The target is dihydrofolate reductase, the enzyme that reduces dihydrofolate to tetrahydrofolate. The site is a cleft lined by helices, strands and loops, with both hydrophobic and polar side chains.

Target sequence: MFIMIGAMSKNNCVGKNNSLPWNIPSDLQFFKQNTERKTVIMGWNTYISLHQRPLPNRENIVLVKDDFQVDDLRGYKTDGFLFLTYGEIIDYELSMPEMEFFVIGGPKTWDLFRGKYDKAIISRVQVDIEDGDAFVADRCFEGLVLRNSVHPPNELDIVNDDYRYMIWYYQKK

Starting minibinder, 75 residues: MSLSSFAYIEQNAADIFRSPSFWFFLFVNFGGYMSDETEEKLKKLLDKVKKGEFTEEDEEEAKENFVEVILRVLS

In silico complex, binder last:
Amino acid sequence: MFIMIGAMSKNNCVGKNNSLPWNIPSDLQFFKQNTERKTVIMGWNTYISLHQRPLPNRENIVLVKDDFQVDDLRGYKTDGFLFLTYGEIIDYELSMPEMEFFVIGGPKTWDLFRGKYDKAIISRVQVDIEDGDAFVADRCFEGLVLRNSVHPPNELDIVNDDYRYMIWYYQKK
Amino acid sequence: MSLSSFAYIEQNAADIFRSPSFWFFLFVNFGGYMSDETEEKLKKLLDKVKKGEFTEEDEEEAKENFVEVILRVLS
């Protein structure tokens, strides 16, 4: 199954001009709890921002375009990464019906998988960011309905979070 | 902080590493995940920020050590 996972403001903001729109450090532990020992799918920009280091204890898939050449990464060590096209990812998920595939972003990658999600797990930051420059399109949630909204787990230390956030669980209609 | 927010920092938000408040956030929230070596490197970088001596090379070092901290949290 495909699961969207991410953090965004009430108005779907994930970034603003040369700054984060908010800091919620406890959410990184929540992300770990959901994704550890699972499969994660990331876009190219996320892959580069990790300095080409895979998230530990996970299968790491990098989404690539259909014209991607393996030789373009000559000298690259592939330990912990799979480079798959959209079609190859869809085929892989179909071959593994009980397997959870977490689409971890960014916004363009989430948009590409629109209509394919079985679930979404969204850390919804309780603020509107109007001066942002990176947003998740509303259509990313097509075919999903909000099932419930819960507080972050009690073991997470939220003392230094900029804003309150809730975990919004979406599921397929 | 999500990984989508992290990707945004790497691409667009180089100025965040010039903010002392971001460094306070980093040490308070993630200091327990830092190795002694990583913590020492990041403290030296913070000192350069405070002195107005923070270079593009220091920015790249900050990004690299920030990735190391994030990966240790996710371990």

All structures and binding effects below were predicted, so experiments might tell a different story. Mutated positions belong to the binder, and their contact partners to the target. Each round was compared with the template, meaning the best design so far.

## Round 1: positions 13 and 29

The mutations were A to G at position 13, which rested on target N18, and N to D at position 29, which touched P25 and hydrogen-bonded to N160. The variant ranked about level and was set aside. G13 had no steady partner and D29 kept only P25, suggesting that the lost contacts mattered little.

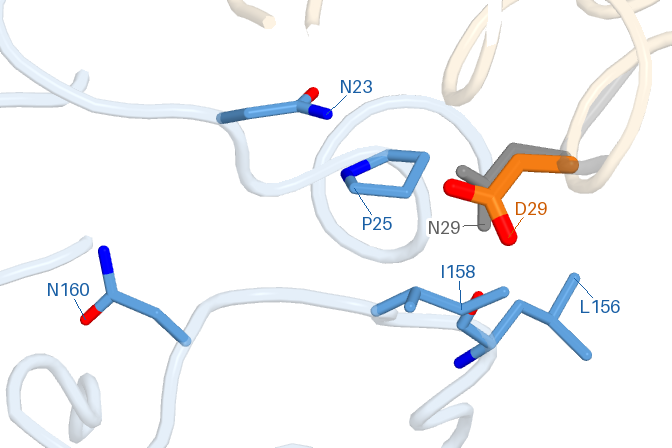
N to D at position 29, with the old side chain gray, the new one orange, and target residues including P25 and N160 blue. Throughout, dashed lines are the polar contacts of just the one model drawn; some don't hold up in repeat predictions, and the text doesn't count them.

## Round 2: position 74

L to N at position 74 replaced a fourth-helix leucine that lay against target L28, F31 and K32, its backbone bonded to R58. This ranked far lower. No reliable binding pose emerged, probably because a polar amide suits that greasy patch poorly.

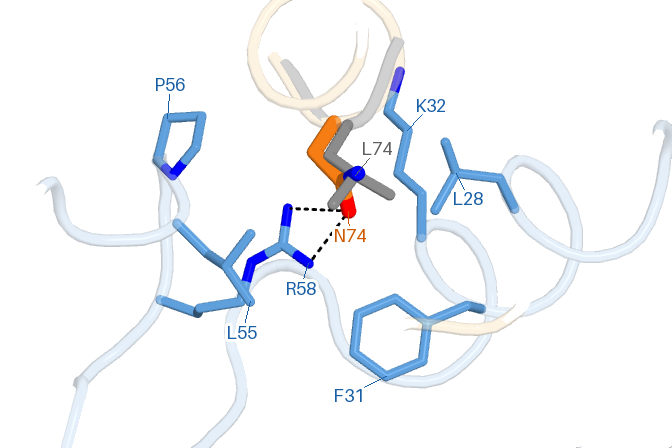
L to N at position 74, near target L28, F31 and K32.

## Round 3: positions 64 and 68

E to A at position 64, which grazed target H51, came with E to D at position 68, which formed a salt bridge with R53. The ranking hardly moved, so the template stayed. A64 brushed H51 and R53, while D68 kept the bridge, which apparently tolerated a shorter acid.

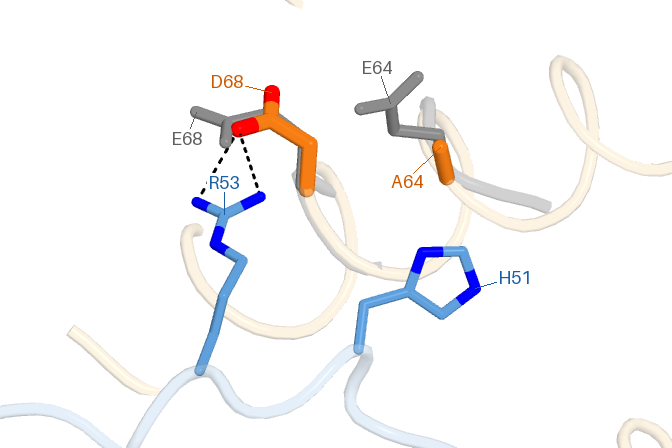
E to A at position 64 and E to D at position 68, beside target H51 and R53.

## Round 4: positions 4 and 5

In the first helix, S to T at position 4 accompanied S to Q at position 5. S4 had touched target W110, and S5 had skimmed V14, L20 and W22. The pair came out far ahead in the prediction and became the template.

T4 contacted V14 and W110 and hydrogen-bonded to the backbone of target A7. Q5 lay against L20 and W22, bonding to the latter's backbone. Both larger side chains plausibly filled space while satisfying backbone polar groups, though their contributions were not separated here.

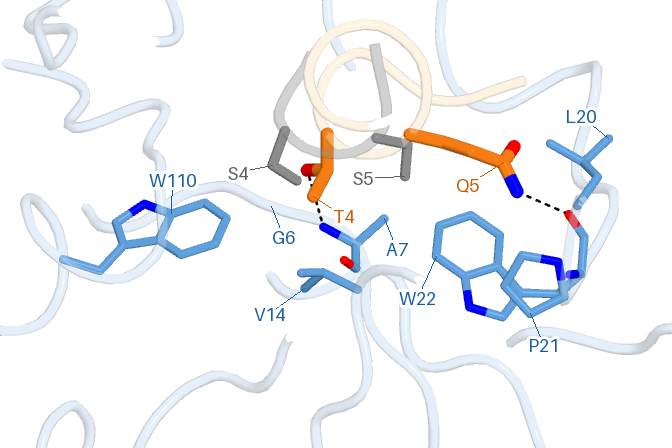
S to T at position 4 and S to Q at position 5, among target A7, V14, L20 and W22.

## Round 5: position 3

L to F at position 3 enlarged a residue that leaned on target F31. It ranked higher and was kept. F3 reached F31, T46, L50, L55 and I104, so the ring likely filled this mostly hydrophobic pocket more completely.

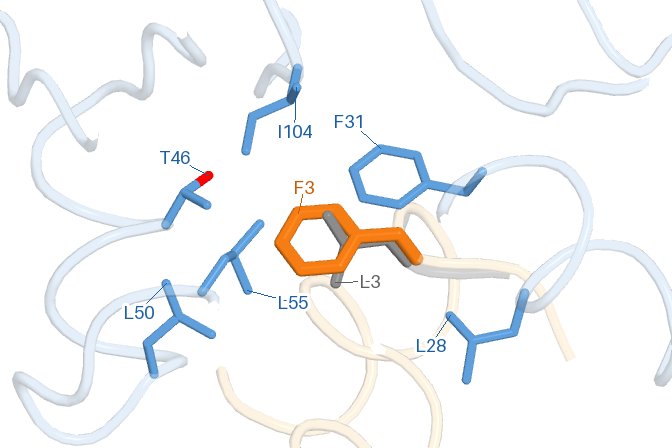
L to F at position 3, among target F31, T46, L50, L55 and I104.

## Round 6: positions 49 and 64

V to A at position 49, which had no steady partner, was paired with E to S at position 64, at the edge of target H51. The result was roughly a tie, and neither was kept. A49 stayed out of contact, and S64 hydrogen-bonded to R53 without evident benefit.

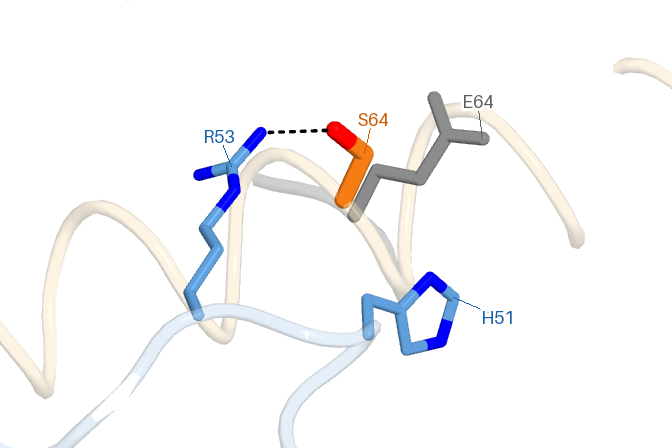
E to S at position 64, near target H51 and R53.

## Round 7: positions 2 and 13

Next came S to A at position 2, which contacted target D27, and A to L at position 13, which now only brushed N18. The design came out behind in the prediction. A2 touched W22, I24 and D27, and L13 spanned N18, S19 and L20. However, binder M1 lost its backbone hydrogen bonds to target I24 and L28, and binder F3 left L50, which may have outweighed the added packing.

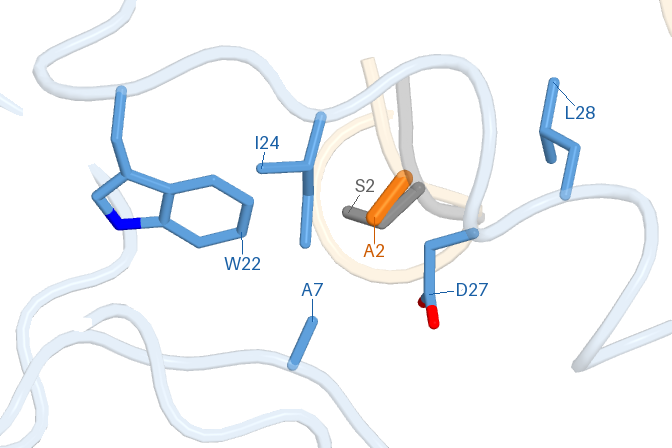
S to A at position 2, near target W22, I24 and D27.

## Round 8: position 5

Q to N at position 5 shortened the side chain bonded to the backbone of target W22. It ranked lower. N5 touched L20 and W22 but lacked that hydrogen bond, suggesting that the amide needed glutamine's extra methylene to reach.

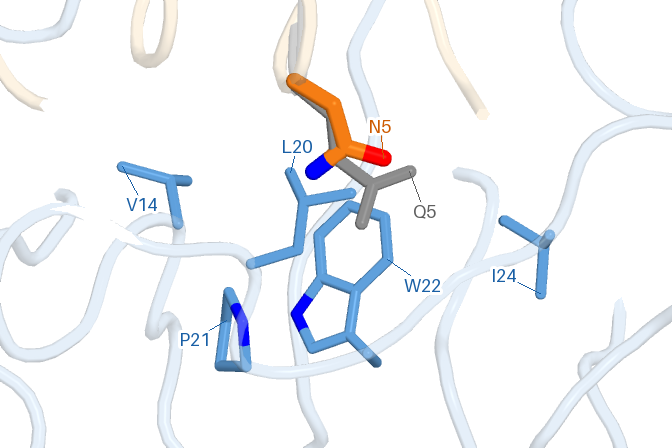
Q to N at position 5, beside target L20 and W22.

## Round 9: positions 30 and 73

F to Y at position 30 and V to A at position 73 changed two residues resting on target L28. The variant ranked alongside the template and did not replace it. Y30 hydrogen-bonded to the P25 backbone, and the A73 backbone to Q29, perhaps offsetting the lost packing.

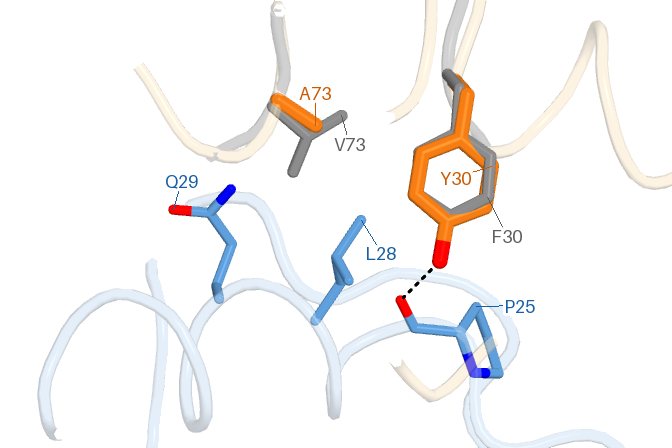
F to Y at position 30 and V to A at position 73, near target P25, L28 and Q29.

## Round 10: positions 13 and 74

A to S at position 13, marginally touching target N18, joined L to R at position 74, seated on L28, F31 and K32. This came out far behind in the prediction, with no trustworthy pose. Given round 2, losing the leucine was the likelier cause.

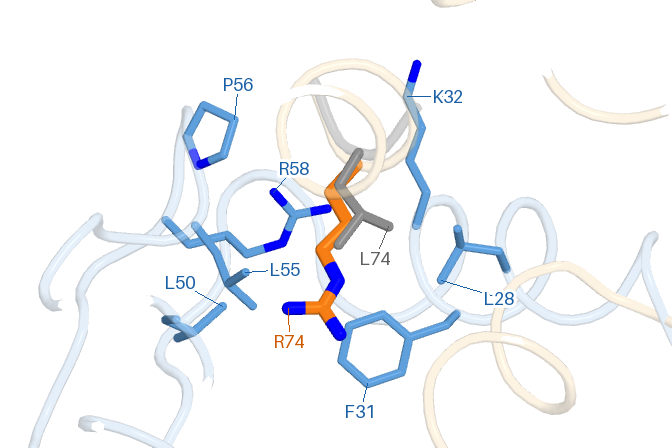
L to R at position 74, overlaid on the earlier pose near target L28, F31 and K32.

## Round 11: position 73

V to A at position 73 returned alone, trimming a contact with target L28. The rank was essentially unchanged, and the template stood. The A73 backbone again bonded to Q29, and the valine appeared dispensable.

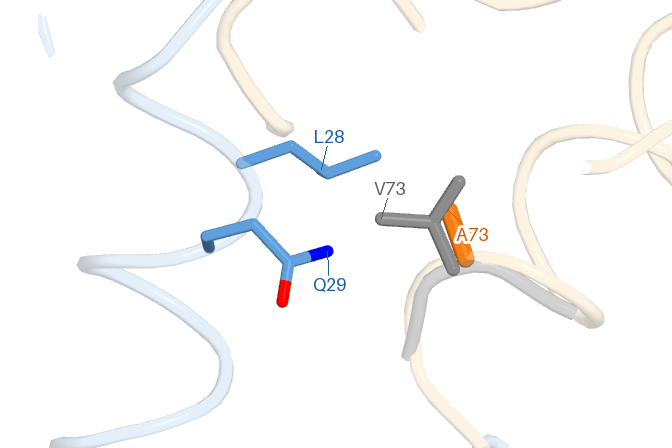
V to A at position 73, beside target L28 and Q29.

## Round 12: positions 10, 25, 63 and 73

E to Q at position 10 altered a residue touching target S49 and bonded to H51, while F to M at position 25 removed a ring lying on L20, N23 and P25. With them came K to S at position 63, which grazed H51, and V to A at position 73, on L28. Together they ranked higher, and all four were carried forward.

Q10 hydrogen-bonded to the S49 backbone, S63 to H51, and the A73 backbone to Q29, while M25 only skimmed L20 and N23. Since A73 alone had been neutral, the gain probably involved one or more of the other three.

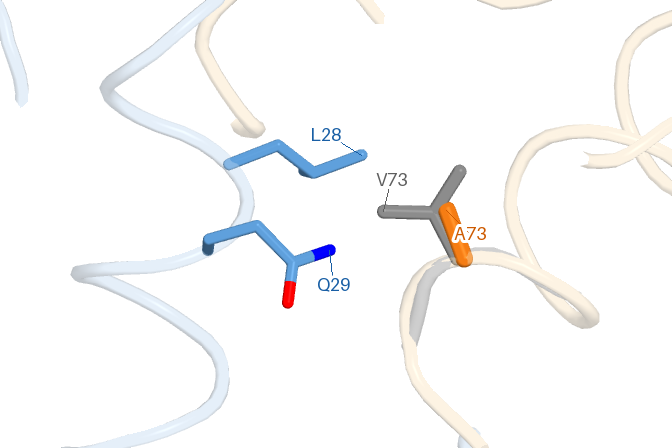
V to A at position 73, with target L28 and Q29.

## Round 13: positions 73 and 74

A to Y at position 73, whose backbone bonded to target Q29, was combined with L to D at position 74, on L28, F31 and K32. The pair ranked far lower. Y73 contacted L28 and Q29 and bonded to the P25 backbone. D74 formed a salt bridge with R58 but abandoned L28 and F31. The new polar contacts seemingly could not replace the leucine's hydrophobic packing.

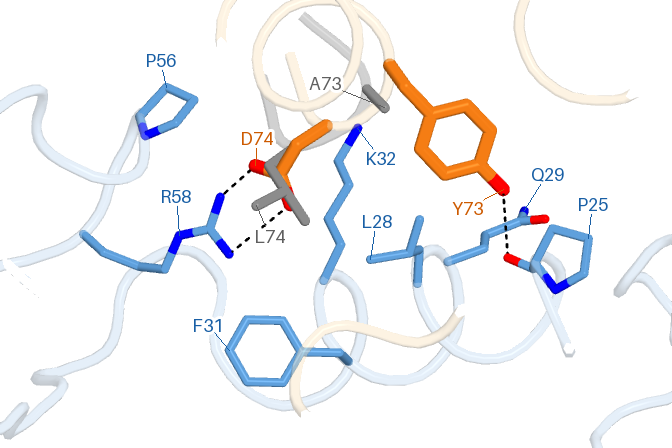
A to Y at position 73 and L to D at position 74, near target L28, F31 and R58.

## Round 14: positions 2 and 8

S to Y at position 2, against target I24 and D27, came with Y to N at position 8. Y8 had touched G15, K16 and A134, hydrogen-bonding to D133 and the K16 and N17 backbones. The prediction put this variant far behind.

The binder shifted, with Y2 against L20, N23 and I24, and N8 bonded to T46 and the G106 backbone. Crowding at position 2, loss of the Y8 network, or both could explain the drop.

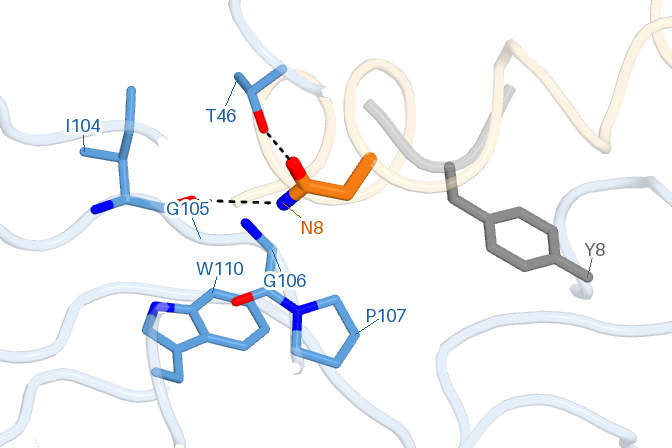
Y to N at position 8, with the old binder overlaid on the new pose near target T46, G106 and P107.

## Round 15: positions 64 and 75

The mutations were E to S at position 64, now against target H51, and S to A at position 75, whose backbone bonded to K32. They came out about even and were dropped. S64 only grazed H51, while A75 kept the backbone bond, which needs no serine hydroxyl.

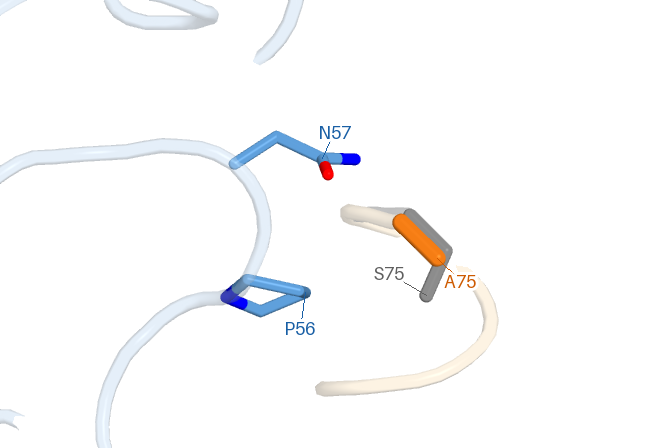
S to A at position 75, near target P56 and N57.

## Round 16: positions 7 and 19

A to V at position 7, lightly touching target T46 and S49, accompanied S to Q at position 19, a loop residue without a steady partner. This ranked higher, and both were kept. V7 settled against T46, and Q19 hydrogen-bonded to the N18 backbone. Extra reach at either position may have helped.

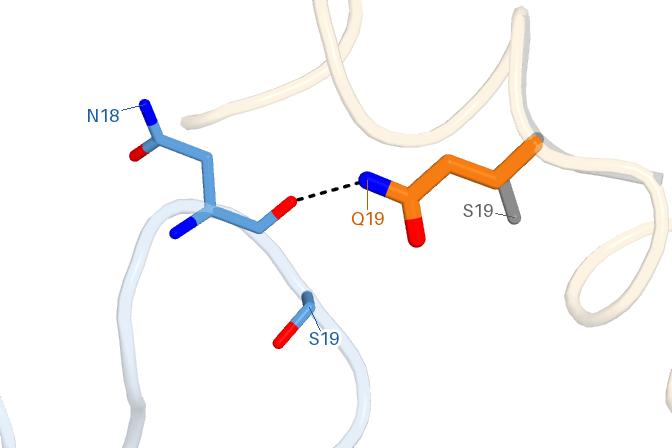
S to Q at position 19, beside target N18 and S19.

## What the predictions favor

The round 16 design was the overall best, combining the mutations of rounds 4, 5, 12 and 16. It ranked far higher than the start, with a confidently predicted interface.

Final sequence: MSFTQFVYIQQNAADIFRQPSFWFMLFVNFGGYMSDETEEKLKKLLDKVKKGEFTEEDEEEASENFVEVILRALS

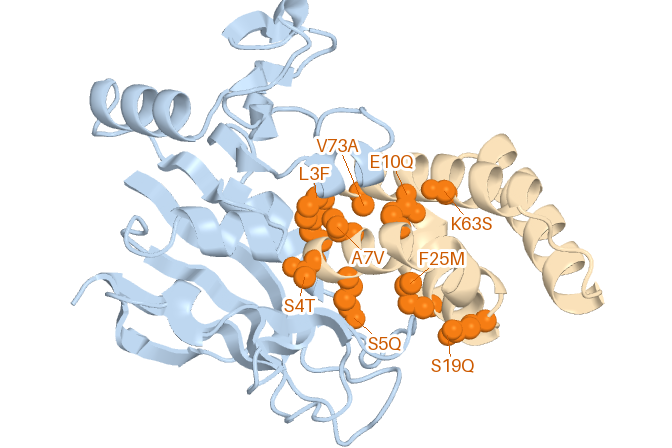
The final complex, with the target pale blue, the binder pale orange, and side chains changed from the start as orange spheres.

The binder's first and fourth helices carried most of the modelled interface. The clearest preferences were for phenylalanine at position 3 in the pocket around target F31, glutamine at 5 reaching the W22 backbone, and leucine at 74 covering L28 and F31. Binder T4, V7, Q10, Q19, M25 and S63 were favored only in combinations, while positions 64, 68 and 75 tolerated the substitutions tried.

The predictions argue against a shorter amide at position 5 and against polar or charged residues at 74. More tentatively, they favor keeping serine at 2, the hydrogen-bonding tyrosine at 8, and the backbone pairing of binder M1 with the target.